# Mutational analysis of a minibinder against a bacterial DNA repair methyltransferase

The site on this bacterial methylated-DNA–[protein]-cysteine S-methyltransferase mixes exposed nonpolar side chains with acidic ones. A binder must cover the former without burying the latter's charges unpaired. The starting design, a 68-residue minibinder, approached it with helices 2 and 4.

Target sequence: MFNIGGCSFPGVSRELPVSENYRKIWEVVRRIPPGKVATYGQVARLAGLGGQARMAGYALHAAPEEIGIPWHRVINARGQISLPRENGQYDLQKTLLEAEGIVFRNETVDLQRYRWRPEQENN

Starting binder: MIDIEEFLSMSSKEQQRYLFRLMKRYVKEKRKGENADEEELREIKAELEFIHEKASTKIARMFLNVIN

Here is the predicted structure of the unmutated complex.
Amino acid sequence: MFNIGGCSFPGVSRELPVSENYRKIWEVVRRIPPGKVATYGQVARLAGLGGQARMAGYALHAAPEEIGIPWHRVINARGQISLPRENGQYDLQKTLLEAEGIVFRNETVDLQRYRWRPEQENN
Amino acid sequence: MIDIEEFLSMSSKEQQRYLFRLMKRYVKEKRKGENADEEELREIKAELEFIHEKASTKIARMFLNVIN
């Protein structure tokens, strides 16, 4: 079946390209300053993908290493690292955040203190 | 400062543990704020730089990116 006109047709169930959504998420994550964190839901919302916090997680997992986004600055809504402890990924993310001055208490980041608030950035 | 031949002879797991120990020392000292031993911080950073230059480990690069 040929694509006439090179466009998606109306009325067909259409999913946005995964790479386009991922790029939107990566651009938001790139803005998180050192010493601050964002939640997956916050990142998804800022990327125009509200309600898709799981998509933000997938995008961070899929990020090519060479684009160098600060994936370590994204945590869950409870202020906790979501990565498993068994493969060293948890400890890596925690160590990176601690090096930026974030303090964990009972494996939890105080989101009131450390959550990125982009509405307060200088224009 | 570690001998680079010694470091390169370690398994990947041992290299990772060594780098994490360096970084944990850095974080612990940095948390002292004004009371931090600046020479200790400088020595740890220099060792991470040395390992990155000679062995090009991903973990050392990531640690240096957050320190600098």
């Amino acid at each position: 079946m040929f694509n006439i006109g090179g466009c998606s047709f109306p009325g067909v169930s259409r999913e946005l390209p995964v790479s386009e959504n991922y790029r939107k998420i990566w651009e938001v994550v790139r803005r998180i300053p050192p010493g601050k964190v964002a939640t997956y839901g916050q990142v998804a919302r800022l990327a125009g993908l509200g309600g898709q916090a799981r998509m933000a997680g997938y995008a961070l997992h899929a990020a090519p290493e060479e684009i160098g986004i600060p994936w370590h600055r994204v945590i869950n809504a409870r202020g906790q690292i979501s990565l498993p402890r068994e493969n060293g990924q948890y400890d890596l993310q925690k160590t990176l955040l601690e090096a930026e001055g974030i303090v964990f208490r009972n494996e939890t980041v105080d989101l009131q203190r450390y959550r990125w608030r982009p509405e307060q950035e200088n224009n | 400062m570690i001998d680079i031949e010694e470091f390169l002879s370690m398994s990947s797991k041992e290299q990772q543990r060594y780098l994490f120990r360096l970084m944990k020392r850095y974080v612990k000292e940095k948390r002292k704020g004004e009371n931090a031993d600046e020479e200790e911080l400088r020595e740890i950073k220099a060792e991470l730089e040395f390992i990155h230059e000679k062995a090009s480990t991903k973990i050392a690069r990531m640690f240096l990116n957050v320190i600098n």

All structures were predictions, and every effect on binding was computed from them rather than measured. Each variant was made from, and compared with, the best design so far, termed the template.

## K58T and I59A

K58T with I59A weakened the modelled interaction. Binder Lys58, on helix 4, had formed a salt bridge with target Glu65, while Ile59 had no steady contact. The variant could not be docked reliably, so its contacts offered no explanation, and the starting design remained the template.

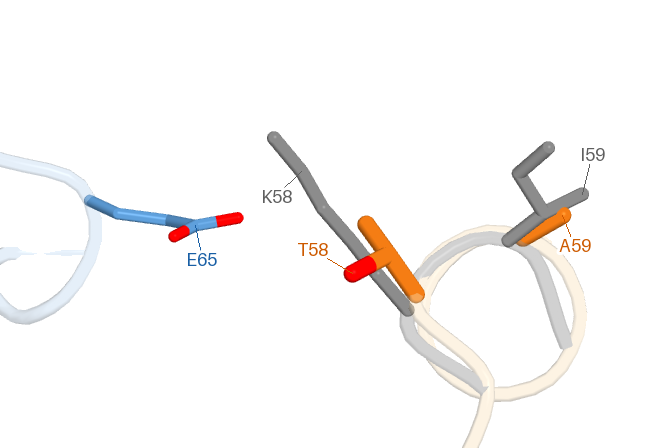
K58T and I59A near target Glu65, overlaid on the template's pose, with old side chains gray, new ones orange and target residues blue. Throughout, dashed lines are the polar contacts of just the one model drawn; the discussion ignores those that don't recur across predictions.

## F20L and K58T

F20L with K58T was predicted to boost binding greatly. On binder helix 2, Leu20 lay against target Asp91 and Leu92, as phenylalanine had. Binder Thr58 replaced the salt bridge to target Glu65 with a hydrogen bond. Binder Gln16 gained a hydrogen bond to the target's Gly88 backbone, although binder Lys24 lost its bonds to target Thr95 and Glu98. The smaller side chains may have let the helices settle differently. Both mutations entered the template.

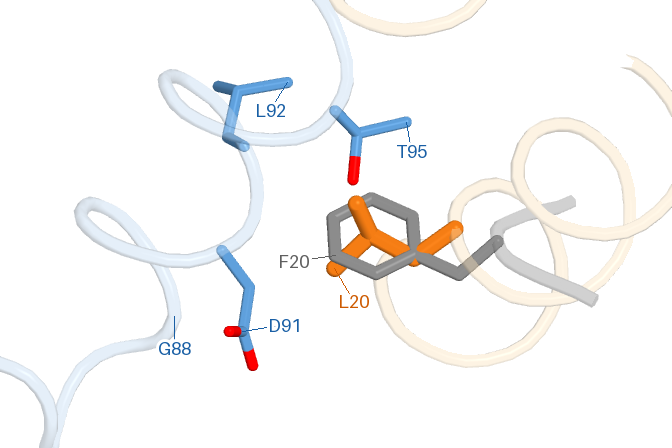
F20L beside target Gly88, Asp91, Leu92 and Thr95.

## S12K and Q16M

The modelled interface improved with S12K and Q16M, both on helix 2. Binder position 12 made no steady contact before or after. Met16 exchanged glutamine's backbone hydrogen bond for packing against target Gly88, while binder Phe63 lost contact with target Thr95. Glycine leaves the backbone exposed, which may suit a flexible nonpolar partner. Both mutations were retained.

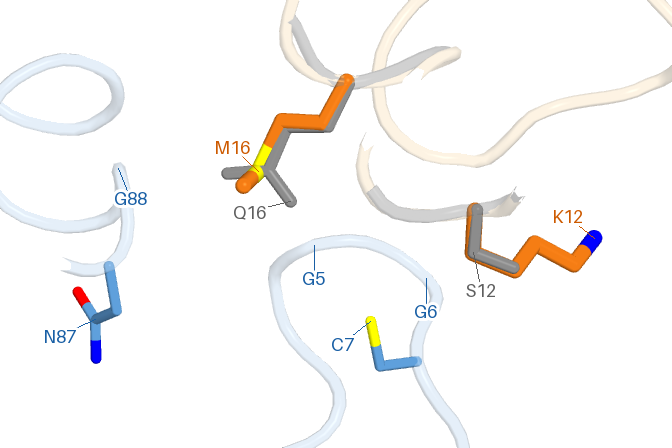
Q16M and S12K with target Gly5, Gly6, Cys7, Asn87 and Gly88, the old binder overlaid on the new pose.

## R61I and M62I

The calculation strongly disfavored R61I with M62I. On binder helix 4, Arg61 had grazed target Glu65, whereas Ile61 had no steady partner. Binder Met62 had reached both Trp71 and Leu96 of the target, but Ile62 reached only Leu96. Losing the tryptophan contact and a positive charge near the glutamate could both have contributed.

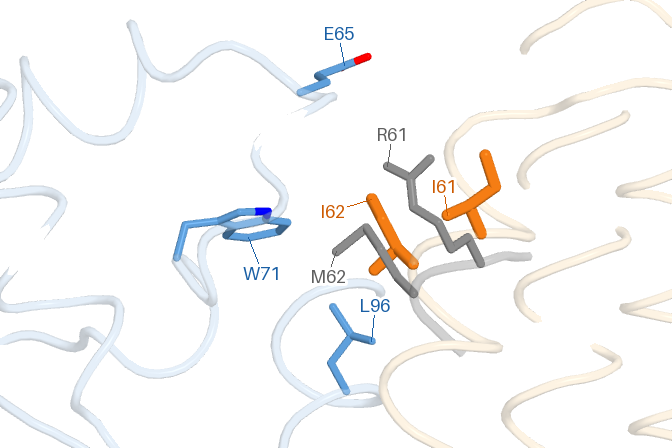
M62I and R61I near target Glu65, Trp71 and Leu96.

## K24A and F63L

K24A with F63L made the modelled interaction much weaker. Binder Lys24, by then salt-bridged to target Asp91, became an alanine with no steady contact. Binder Phe63 had spanned target Leu92 and Leu96, but leucine touched only Leu96. Binder Met62 also lost that leucine, though Leu20 gained target Thr95. The pair apparently sacrificed both charge pairing and nonpolar coverage.

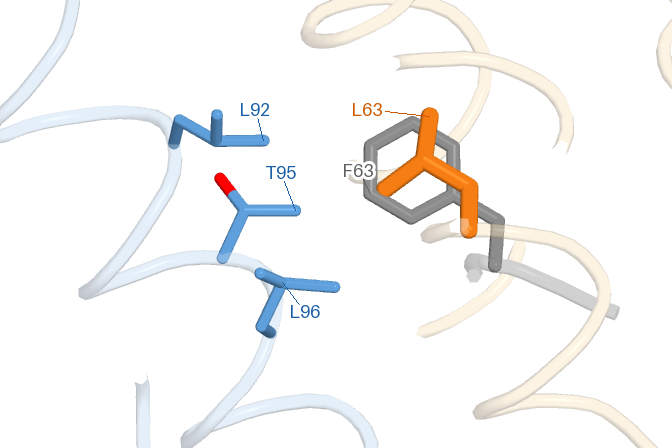
F63L facing target Leu92, Thr95 and Leu96.

## K30Q and M62D

K30Q with M62D was favored by the calculation. Binder Lys30 had no steady contact, and Gln30 only brushed target Glu98 and Ala99. Binder Asp62 traded methionine's packing for a hydrogen bond to target Trp71, whose indole NH can donate to a carboxylate. That bond plausibly offset the lost nonpolar surface. Binder Leu20 also gained target Gly88, Met23 gained Leu92, and Phe63 shifted from Leu92 to Ala99. This variant became the template.

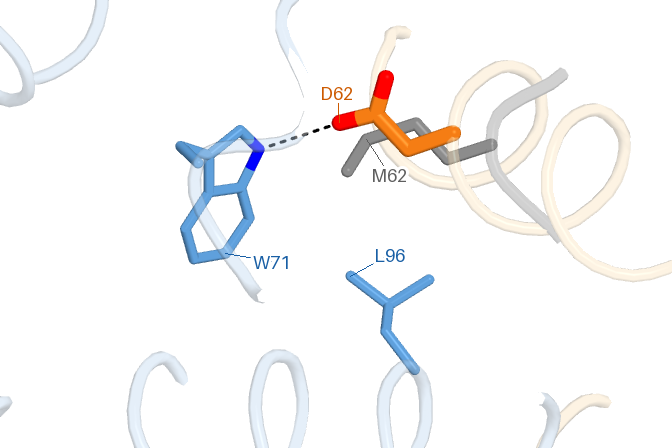
M62D beside target Trp71 and Leu96.

## V27I and Q30K

V27I with Q30K was predicted to diminish binding. On binder helix 2, Ile27 added target Thr95 to valine's contacts with Glu98 and Ala99, while Lys30 gave up glutamine's faint contacts. Binder Leu20 and Phe63 gained packing on Thr95, and Phe63 on target Leu92, but binder Leu20, Met23 and Lys24 lost packing on target Gly88, Leu92 and Asp91, respectively. The extra bulk may have displaced the helix, although the reversal at position 30 could also have been responsible.

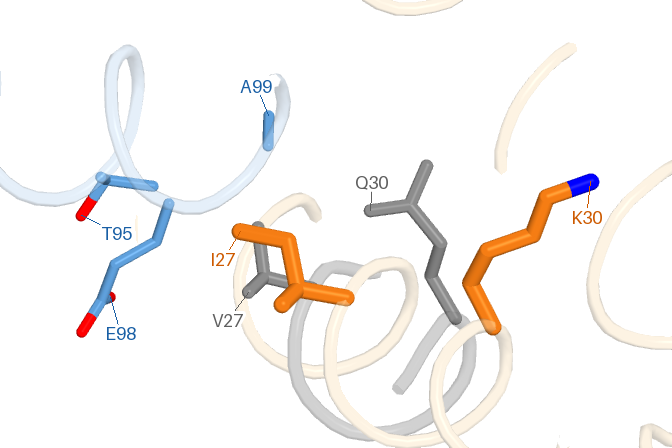
V27I and Q30K near target Thr95, Glu98 and Ala99.

## M16L and Q30E

The modelled interface deteriorated with M16L and Q30E. Binder Met16 had touched target Gly88 and Leu92, whereas the shorter leucine kept only Gly88. Binder Glu30 grazed target Ala99 but no longer Glu98, perhaps because the acids repelled each other. The hydrogen bond from target Trp71 to binder Asp62 also disappeared.

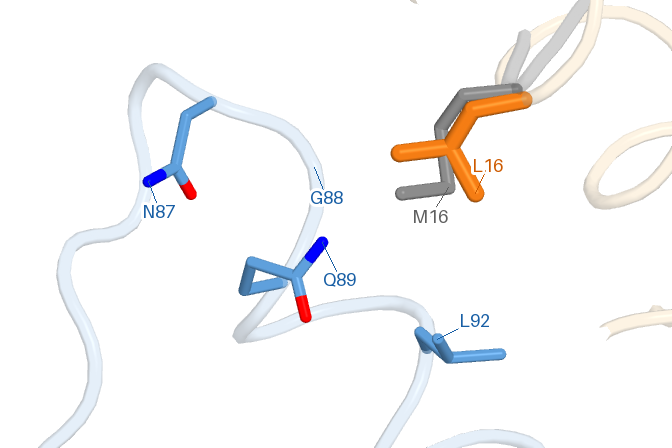
M16L near target Asn87, Gly88, Gln89 and Leu92.

## K24M and I67K

Predicted binding fell sharply with K24M and I67K. Methionine could not reproduce the salt bridge from binder Lys24 to target Asp91, and binder Ile67, which had only skimmed target Ala99, became charged. No dependable pose emerged. This second setback on replacing Lys24 suggested a role for its charge, though neither variant isolated it.

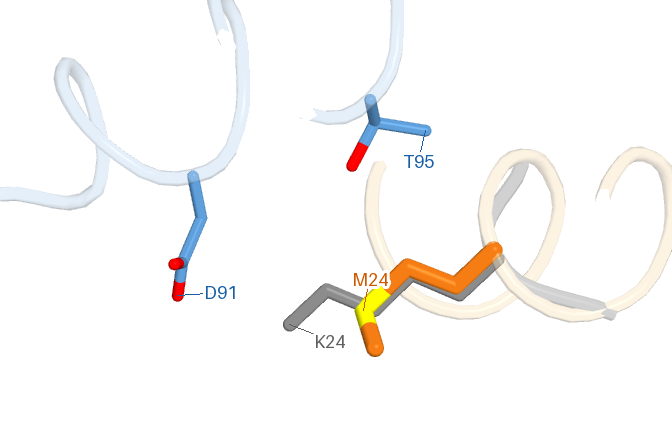
K24M near target Asp91 and Thr95, overlaid on the template's pose.

## L20E and R61F

L20E with R61F was heavily disfavored by the calculation, and the binder's placement became uncertain. Binder Leu20 had covered target Gly88, Asp91 and Leu92, where glutamate would put one acid against another. Binder Arg61 had been hydrogen-bonded to the backbone of target Glu65, a bond that a phenyl ring cannot make.

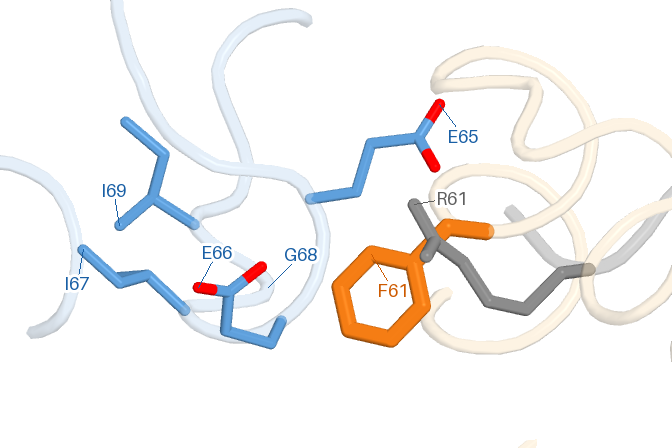
R61F near target Glu65, Glu66, Ile67, Gly68 and Ile69.

## L41M and I59A

The modelled interaction grew stronger with L41M and I59A. Binder position 41, on helix 3, had no steady target contact with either residue, and Ala59 touched target Leu92 as isoleucine had. Binder Gln30 gained a hydrogen bond to the target's Ala99 backbone, and Asp62 gained packing on target Leu96. Alanine may have allowed a closer approach in this template, but its earlier pairing with K58T had fared worse, so any benefit probably depended on context. Both mutations were carried forward.

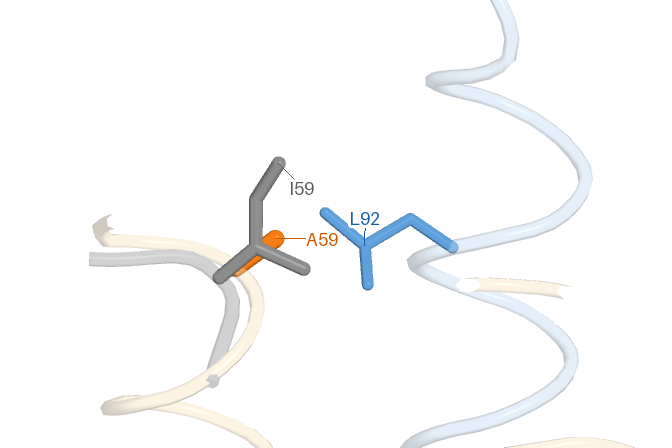
I59A beside target Leu92.

## K13E and M23F

K13E with M23F was predicted to diminish binding severely, leaving no well-defined complex. Binder Lys13 had lightly touched target Glu86, so the charge reversal could have introduced repulsion. Binder Met23 had rested on target Leu92, where a rigid ring may have fitted less readily than a flexible chain.

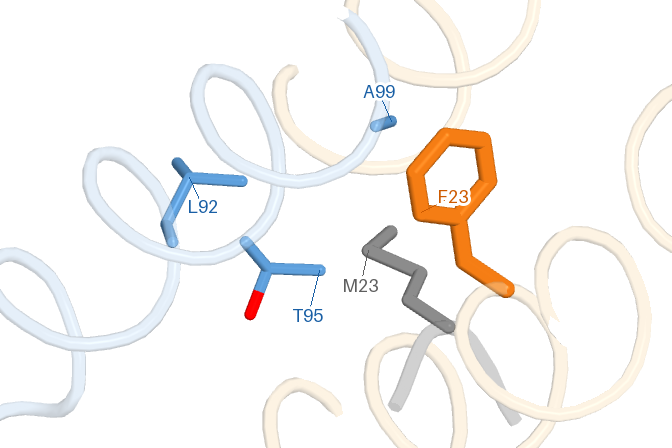
M23F near target Leu92, Thr95 and Ala99.

## M23Q and I67F

The modelled interface deteriorated markedly with M23Q and I67F. Glutamine put a polar amide where binder Met23 had met the nonpolar target Leu92, and phenylalanine enlarged binder position 67, previously at the fringe of target Ala99. Without a trustworthy pose, poor polarity matching and crowding both remained possible causes.

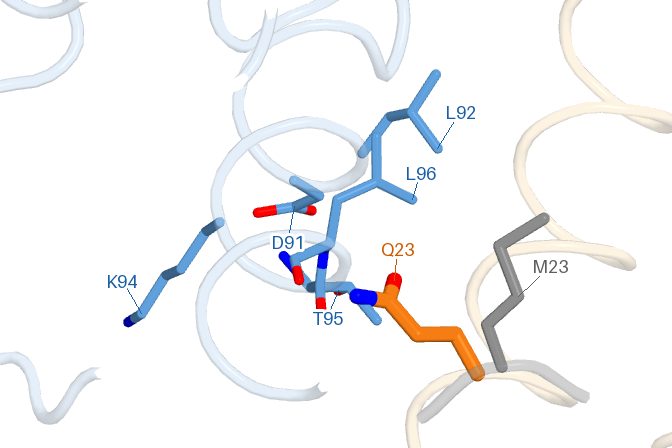
M23Q near target Asp91, Leu92, Lys94, Thr95 and Leu96, overlaid on the template's pose.

## M16V and L20Y

M16V with L20Y greatly weakened the modelled interaction, and no reliable pose was found. Binder Met16 had lightly touched target Asn87, Gly88 and Leu92; valine has less reach and is less favorable in helices. Tyrosine returned a ring to binder position 20, possibly too large for leucine's place against target Gly88, Asp91 and Leu92.

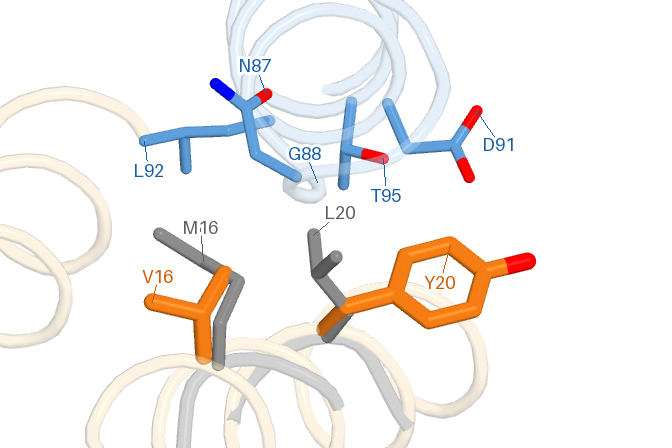
L20Y and M16V near target Asn87, Gly88, Asp91, Leu92 and Thr95, overlaid on the template's pose.

## M23Q and V66M

The calculation ranked M23Q with V66M far below the template and gave no dependable docking arrangement. Binder Met23 again became polar at its contact with target Leu92, while the compact binder Val66, which had sat against target Ala99 and Glu100, was lengthened. The recurrence of M23Q cast suspicion on it without clearing V66M.

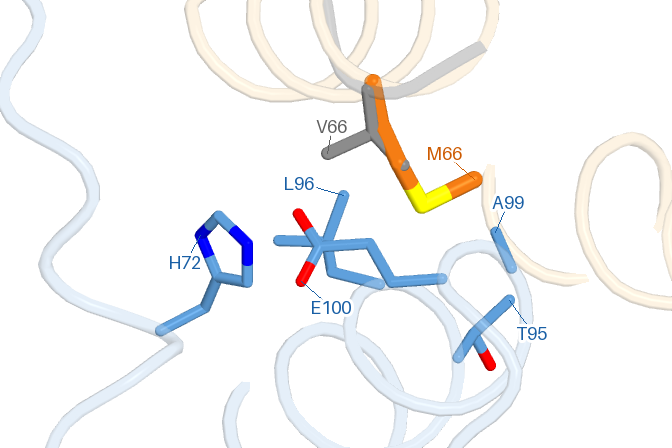
V66M near target His72, Thr95, Leu96, Ala99 and Glu100, overlaid on the template's pose.

## L20W and V66Y

L20W with V66Y caused a large loss of predicted binding, with no settled pose. Large rings replaced binder Leu20, over target Gly88, Asp91 and Leu92, and binder Val66, over target Ala99 and Glu100. Either may have held the helices away from the surface.

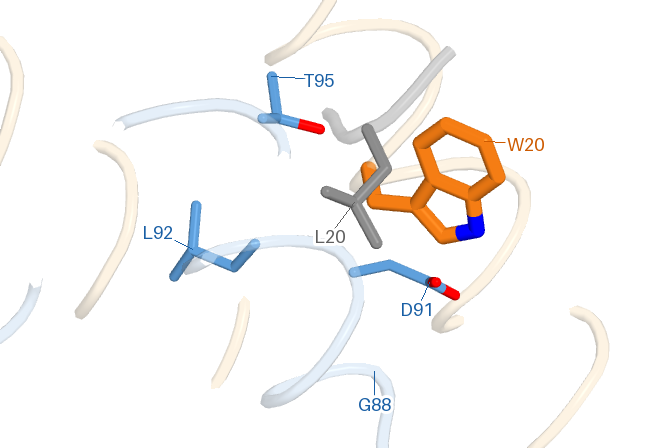
L20W near target Gly88, Asp91, Leu92 and Thr95.

## Final design and requirements of the site

The best design carried S12K, Q16M, F20L, K30Q, L41M, K58T, I59A and M62D. Its interface was confidently modelled, and its predicted binding far exceeded that of the start.

Final binder: MIDIEEFLSMSKKEQMRYLLRLMKRYVKEQRKGENADEEEMREIKAELEFIHEKASTTAARDFLNVIN

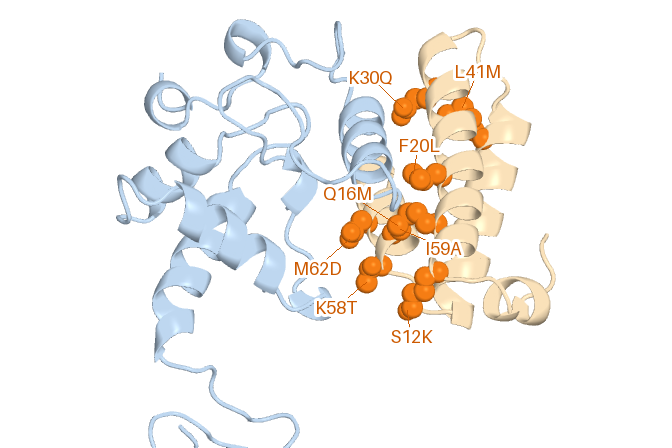
The final complex, with the target pale blue, the binder pale orange and side chains that differ from the start as orange spheres.

Because mutations came in pairs, individual preferences remain inferences. The predictions favored a nonpolar center of mostly modest side chains: binder Leu20, Met23 and Ala59 around target Leu92, binder Val27 and Val66 against target Ala99, and the ring of binder Phe63 across target Thr95, Leu96 and Ala99. Flexible binder Met16 was preferred near the target's Gly88 loop.

Around this center, they favored matched polar partners. Binder Lys24 and Arg31 paired with target Asp91 and Glu98, binder Asp62 accepted a hydrogen bond from target Trp71, and binder Gln30 and Arg61 bonded to the target backbone at Ala99 and Glu65. A small binder Thr58 sufficed beside Glu65.

The calculations argued against aromatic rings at binder positions 20, 23 and 66, longer side chains at 66, a polar residue at 23, acids at 13, 20 or 30 near the target's own acids, and nonpolar replacements for Lys24 or Arg61.